Biochemist: The target is a GrpB family protein from saccharomyceta, possibly just one domain, and the binder is a 64-residue minibinder.

Target: MRILIEPHKREWEGQFAKVRGELQQILKGVPILSIEHVGSTSIPGLLAKPVLDIDIVATRDILASARAAMVSAGYTDIGERGVPDRYSFLQPGYDLEGFTGGEGEMGGMRRNTYVILEGSIALKNHRDLKRVLLQHDDLRDEYSEAKKRIAAREVQDGDEYCRGKNEVMLKILQRAGWIEAELDEVRKANE

Starting binder: MADLTDEELLALLRERRKGNSPEQVYPDAVRLARLLKRRRPDASDAEIAREVAADMRKAANEGQ

Modelled complex:
């Protein structure tokens, strides 16, 4: 299969703002800390799959309430998926294998939605990658080139695509000041 | 065959992941396996475990 990546589109900012507004209504009464646009679509100048990545930052005492609110709104809680303290949710109308159809009202742009704990390594990862890529053209360009190289050839699945960009991702985390023990955790999660 | 127990599913998933850590057993991996099995009832347990393991690696790279 071939992986579709695109140059950055300003409309992704508007799409995030729309989804954030919807999430704010869903989580009304749950004292979340923030709703953040993360991942490659949040970084101007970076090639990206057209999929939003969204962090709903929460504390542990409200985690259960946040998860319940998401489910009540039609999201599917698929848990941590091997990433501690980051709880993944499928948007309405989707399952693990993609689109199921028929959920148009909560559809919108394809997105990965997370309830993610304050202080977690996962949140640090998301924030540090974005921070470094916003500030360092060389790493941003290197990451785009790695994605382009992989996308130019036929890969067997998305797992192969993810492994192909890990080398640059680790460089980005090193620039962010991650120590070797933290980098080893990332390497193990990607194996 | 009847549904595997949570322990049996977790054993299959650990076998498919290198560097398995028993202290980091993820009940959500069992939930994920059962969700996939519901959608694909004819898939073997080994195919489901492989797909869950692959999804967990994919998940590690999301948000990046």
């Amino acid at each position: 299969m071939r992986i579709l990546i695109e140059p950055h589109k300003r409309e992704w900012e508007g799409q995030f703002a729309k989804v954030r507004g919807e999430l704010q209504q869903i989580l009304k009464g749950v004292p979340i800390l923030s709703i953040e646009h993360v991942g490659s679509t949040s970084i101007p100048g970076l090639l990206a799959k057209p999929v939003l990545d969204i962090d709903i930052v929460a504390t542990r005492d409200i985690l259960a309430s946040a998860r319940a609110a998401m489910v009540s709104a039609g999201y599917t809680d698929i848990g941590e998926r091997g990433v501690p303290d980051r709880y993944s949710f499928l948007q309405p109308g989707y399952d693990l294998e993609g689109f199921t159809g028929g959920e148009g009202e909560m559809g919108g742009m394809r997105r990965n939605t997370y309830v993610i704990l304050e202080g977690s390594i996962a949140l640090k990862n998301h924030r540090d990658l974005k921070r470094v890529l916003l500030q360092h053209d060389d790493l941003r360009d290197e990451y785009s080139e790695a994605k382009k190289r992989i996308a130019a050839r036929e890969v067997q699945d998305g797992d192969e695509y993810c492994r192909g960009k890990n080398e640059v991702m680790l460089k980005i985390l090193q620039r962010a000041g991650w120590i070797e023990a933290e980098l080893d955790e990332v390497r193990k999660a990607n194996e | 065959m009847a549904d595997l127990t949570d322990e049996e599913l977790l054993a299959l998933l650990r076998e498919r992941r290198k560097g398995n850590s028993p202290e980091q057993v993820y009940p959500d991996a069992v939930r994920l396996a059962r969700l996939l099995k519901r959608r694909r009832p004819d898939a073997s347990d080994a195919e489901i475990a492989r797909e869950v393991a692959a999804d967990m690696r994919k998940a590690a790279n999301e948000g990046q």

What is the site like?

Structural biologist: The binder's second helix lies along target residues 77 to 80 and L96. Its third helix passes target R81, and its tail reaches in near S40 and H126. Every structure and binding outcome here is computed, and none is measured.

Biochemist: The first trial is L35Y/Q64K. Binder L35 rests on target L96, while Q64 hydrogen-bonds to S40 and N125 and touches L129 and M169. Does predicted binding go down?

Structural biologist: Yes, it goes down, and no reliable pose emerges. Lysine may sit badly near the target's basic residues, or tyrosine may crowd L96. We keep the starting binder as the working design.

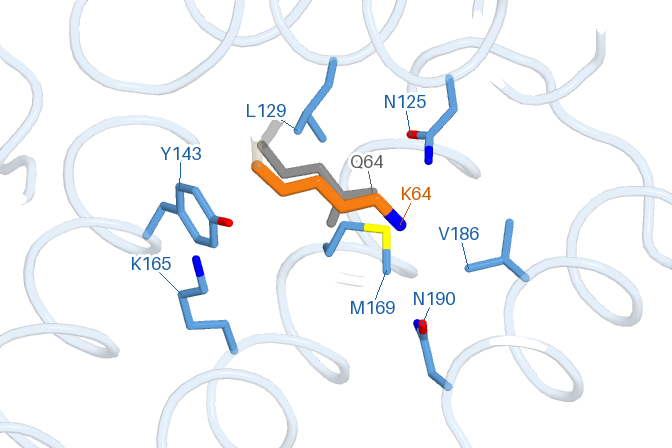
Q64K near target N125, L129 and M169, with the old side chain gray, the new one orange and target residues blue. Here and below, any dashes link polar atoms that lie close in one sampled model; the discussion ignores those that don't recur across predictions.

Biochemist: What would you expect from Q24R/Q64Y? Binder Q24 has no lasting contact, and Q64 sits as before.

Structural biologist: Expect stronger binding, probably, so both carry forward. Y64 nestles against target G39, I43, H126, L129, K130 and L133, hydrogen-bonding to the backbones of G39 and H126. The ring seems to suit this partly hydrophobic pocket. R24 finds no partner, making tyrosine the likelier cause, though it isn't tested alone.

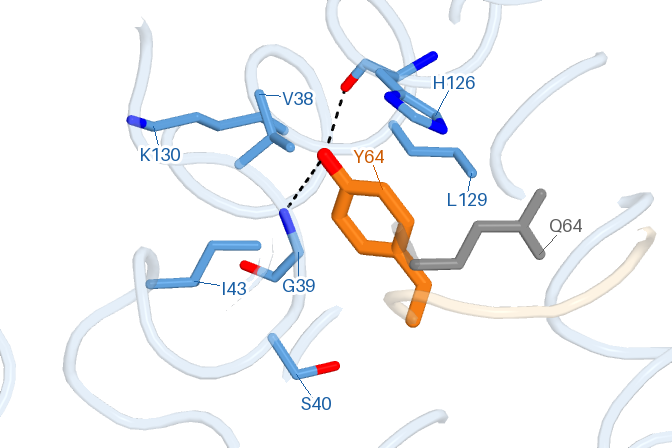
Q64Y among target G39, I43, H126, L129 and K130.

Biochemist: Binder D28 lies against target G79 and E80, bonding to the E80 backbone. A59 touches R81, and its backbone bonds to R86. Rate D28N/A59N: helps, hurts, or neutral?

Structural biologist: It hurts predicted binding badly, leaving no trustworthy pose. Asparagine may be too large for alanine's place against R81, but the mutations can't be separated.

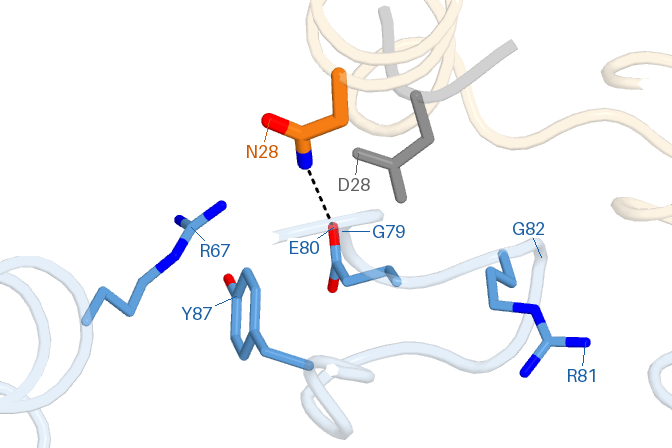
D28N beside target G79, E80 and R81.

Biochemist: Binder R31 touches target D77 and sits near the like-charged R67, while E51 is close to another acid, target E97. After R31Y/E51M, does predicted binding fall?

Structural biologist: No, it rises, and both join the working design. Y31 lies across target D77, I78 and G79 and hydrogen-bonds to the D77 backbone. M51 has no consistent partner in this model. Each mutation removes a possible repulsion, and the ring adds packing along the strand, so either could contribute.

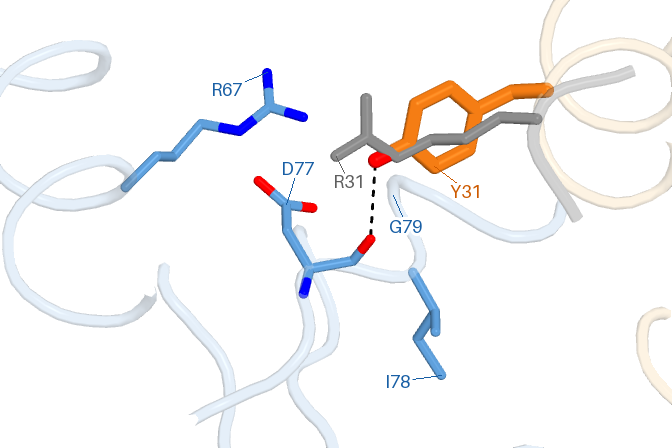
R31Y with target R67, D77, I78 and G79.

Biochemist: What about Y31F/R40S/D55Q? Binder Y31 holds that strand, R40 forms a salt bridge with target E97, and D55 forms one with R81 while touching F99.

Structural biologist: Expect much weaker binding, with no dependable pose. The tyrosine hydroxyl and the charges behind both bridges disappear together, so the cause is uncertain.

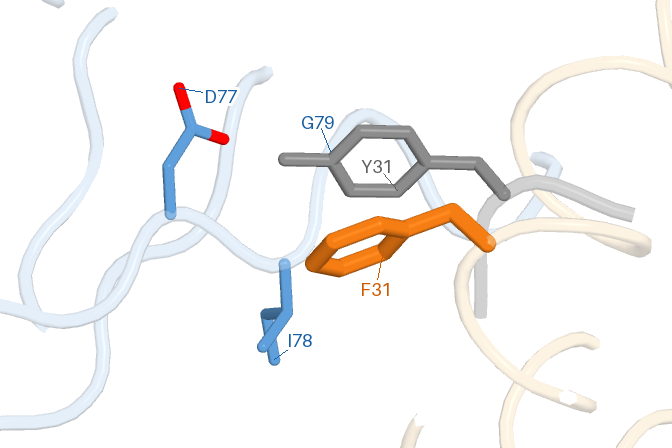
Y31F beside target D77, I78 and G79.

Biochemist: Rate Y31N/L36Y/N61L. Binder Y31 is on the strand, L36 touches target L96, and N61 touches C162.

Structural biologist: Neutral in the prediction, and not adopted. N31 only grazes the strand, while Y36 and L61 keep the old partners. Binder R39 gains salt bridges to target D95 and E97, perhaps compensating. So tyrosine at 31 looks dispensable, at least in this combination.

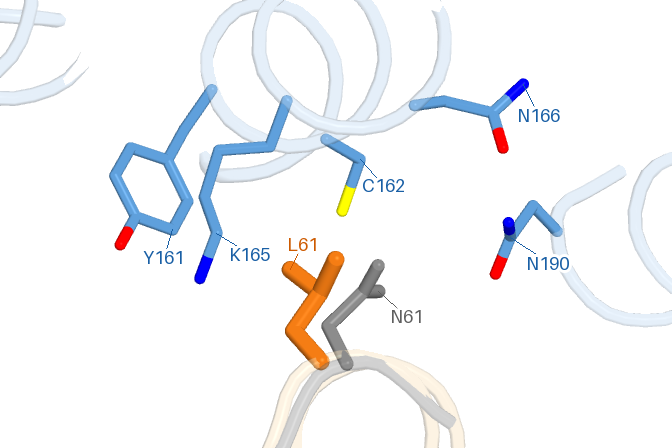
N61L near target C162, K165 and N166.

Biochemist: Next is R17P/D28S/A60K. Binder R17 has no regular partner, D28 contacts target E80, R81 and G82, and A60 touches A189. Is predicted binding lower?

Structural biologist: No, it is higher, and all three stay. S28 keeps the hydrogen bond to the G82 backbone without placing a negative charge beside E80. K60 still touches A189, and binder R24 gains a salt bridge to target D85. P17 stays off the target but might stiffen its loop. Charge relief is plausible, though unproven.

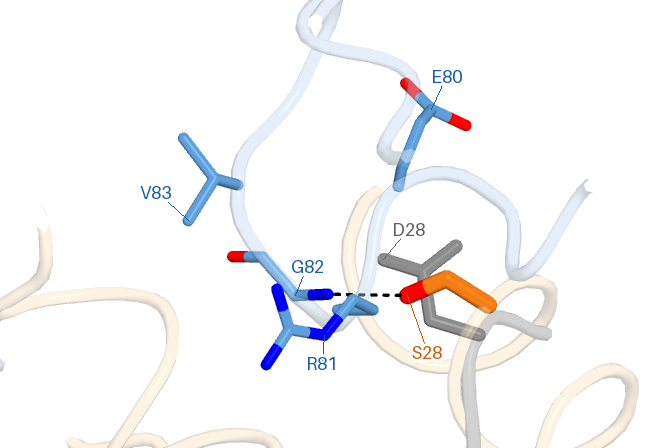
D28S beside target E80, R81 and G82.

Biochemist: What would R16E/D55E/K58L/E62G do? Binder R16 is unengaged, D55 pairs with target R81, and K58 sits near R81 and R110. E62 bridges to R81 and R86, touches N112 and hydrogen-bonds to Y114.

Structural biologist: Expect far weaker binding, and no credible pose. Glycine can't replace the carboxylate of E62 among those arginines, making it the main suspect, although the other mutations may matter too.

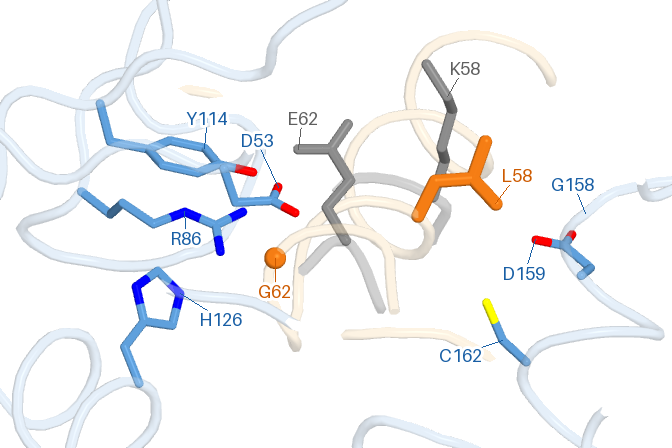
E62G and K58L, laid onto the earlier pose, with target R86, Y114, H126 and D159.

Biochemist: Binder G19 brushes target E185, K188 and A189, K58 is near those same arginines, R81 and R110, and N61 touches C162. Does G19F/K58R/N61G help or hurt?

Structural biologist: Neither, by the prediction, so the working design stands. F19 finds no stable contact, R58 skims target D159, and G61 skims C162 and K165. With leucine also tolerated, position 61 seems undemanding.

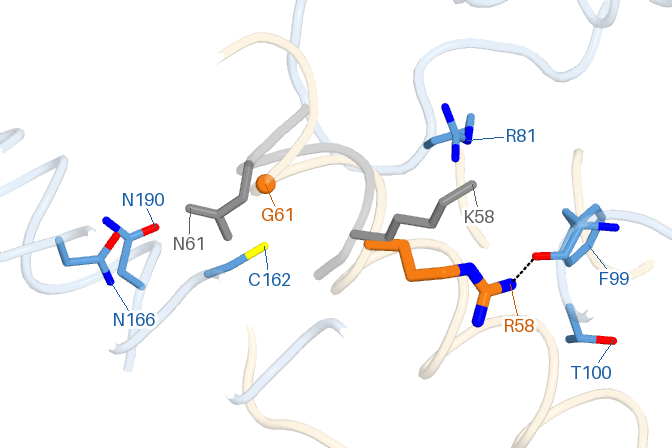
N61G and K58R with target R81, F99, C162 and N166.

Biochemist: Consider D55Y/R57F/Y64D. Binder D55 pairs with target R81, R57 touches D159 near R163, and Y64 fills its pocket. Does predicted binding drop?

Structural biologist: Yes, steeply, and the pose becomes unreliable. Aspartate is a poor substitute for a ring against I43, L129 and L133, and tyrosine can't make the R81 salt bridge. Both losses probably count.

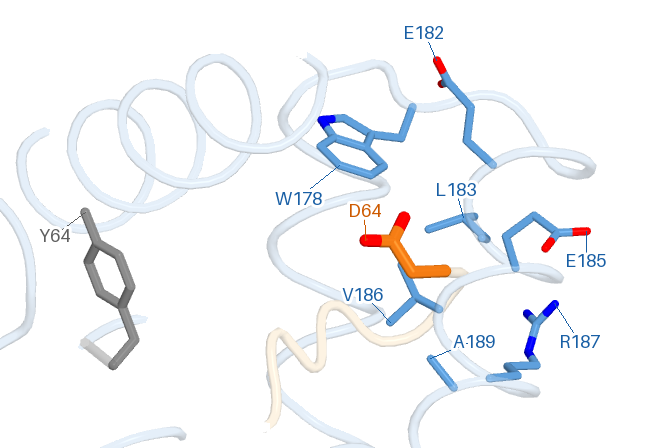
Y64D, laid onto the earlier pose, with target W178, E185 and V186.

Biochemist: And what would you expect from R24F/R57K/Y64S? Binder R24 touches target P84 and pairs with D85, while R57 and Y64 sit as before.

Structural biologist: Expect a large loss, again without a convincing pose. D55 is intact here, which strengthens the suspicion that Y64 matters. Still, R57 changes in both trials, and this one also gives up the D85 bridge.

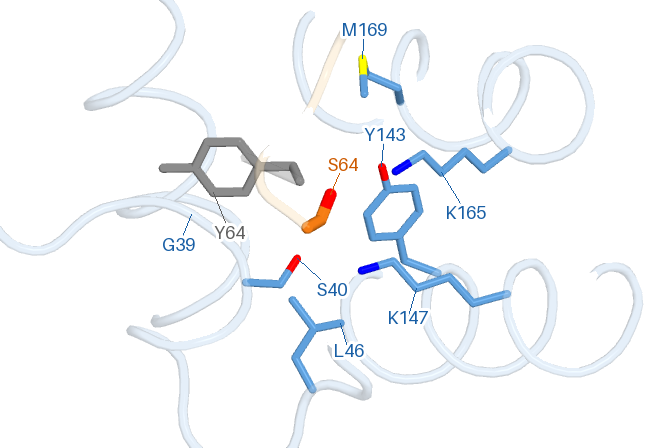
Y64S, laid onto the earlier pose, with target G39, S40, Y143 and K165.

Biochemist: Rate G19F/N20G/R38E/K58R. Binder G19 and N20 only brush the target around E185 and A189, R38 has no partner, and K58 is near R81 and R110.

Structural biologist: It helps in the prediction, and all four are kept. F19 now settles against target V83, I121, A122, N125 and W178, a largely hydrophobic patch. G20 grazes P84, E38 stays unengaged, and R58 remains near R81. Binder R24 also gains a bridge to target E80. G19F and K58R brought no gain alongside N61G, so context matters. Perhaps glycine at 20 lets the loop turn the ring into the patch.

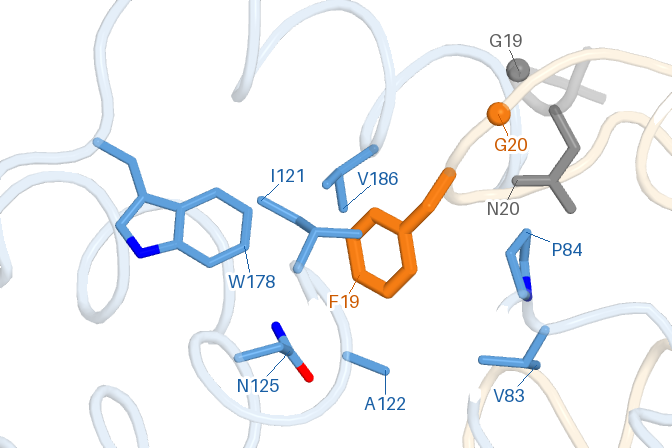
G19F and N20G, with the old binder laid onto the new pose, near target V83, I121, A122 and W178.

Biochemist: Binder T5 and E8 make no lasting contacts, and K18 rests on target V186 and A189. After T5L/E8Q/K18F, does predicted binding weaken?

Structural biologist: No, it stays level, and we keep none of them. None of the new residues engages the target. Binder F19 loses N125 and W178, while L32 and M56 gain contact with target R81, possibly balancing that.

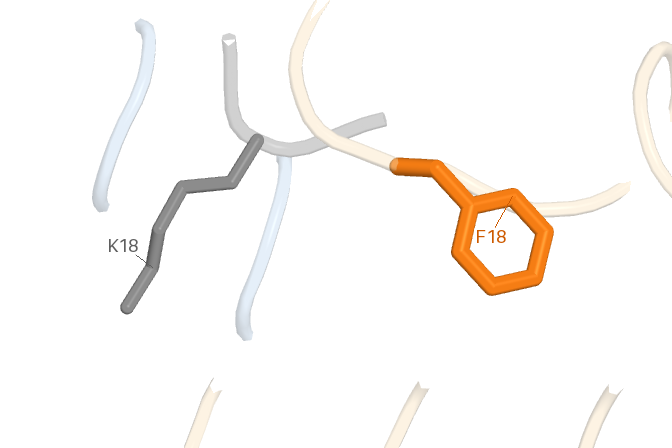
K18F, with the old binder laid onto the new pose and no target residue close enough to draw.

Biochemist: What would you expect from S28R/D55S? Binder S28 touches target E80 and bonds to the G82 backbone, and D55 pairs with R81.

Structural biologist: Expect weaker binding, so it is set aside. R28 does form a salt bridge with E80, and S55 hydrogen-bonds to R81. But the charge pairing at 55 is gone, binder R24 loses D85, and V25 leaves G82 and P84. The new bridge apparently doesn't repay those losses.

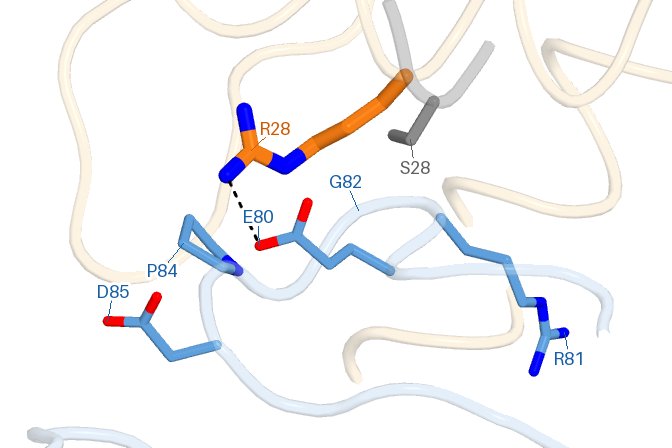
S28R among target E80, R81, G82, P84 and D85.

Biochemist: Rate K18F/A53V. Binder K18 lies on target V186 and A189, and A53 has no regular contact.

Structural biologist: It hurts predicted binding and isn't kept. F18 hardly reaches A189, V53 makes no lasting contact, and binder R16 and F19 lose K188 and N125, respectively. Since K18F was tolerated earlier, valine might be disturbing its helix, but the contacts don't settle it.

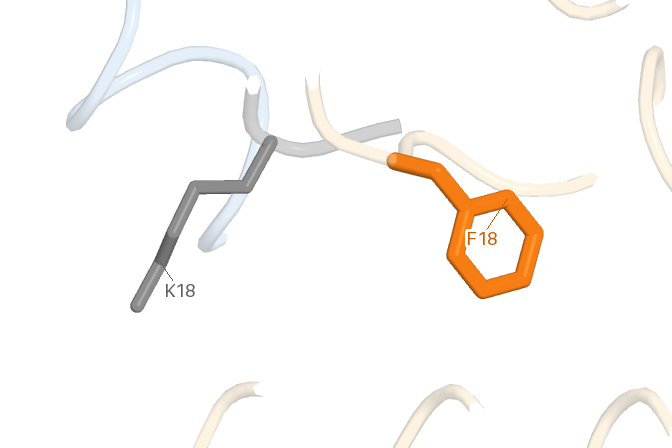
K18F, with the old binder laid onto the new pose and no target residue within drawing range.

Biochemist: Which design is best overall?

Structural biologist: The one reached with G19F/N20G/R38E/K58R. It has a confident modelled interface and is predicted to bind far better than the start.

Final binder: MADLTDEELLALLRERPKFGSPERVYPSAVYLARLLKERRPDASDAEIARMVAADMRRAKNEGY

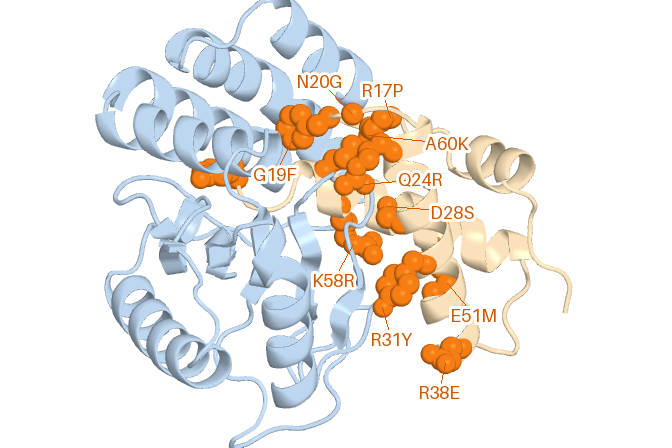
The final complex, with the target pale blue, the binder pale orange and side chains that differ from the start as orange spheres.

Biochemist: So what does this target want?

Structural biologist: The predictions favor tyrosine at binder position 64, in the pocket by target I43, H126 and L129, and phenylalanine at 19, with glycine beside it, against V83, I121 and W178. They favor acids at binder 55 and 62, aspartate and glutamate respectively, facing target R81 and R86, with a small alanine at 59. Along target residues 77 to 85, they favor arginine at binder 24, serine at 28 and, less strictly, tyrosine at 31. Leucines at 32 and 36 cover target L96, and arginine at 40 meets E97.

They argue against charged or small residues at 64, replacing D55 or E62, and pursuing a new salt bridge at the expense of existing contacts. Every trial combines mutations, so each preference remains an inference.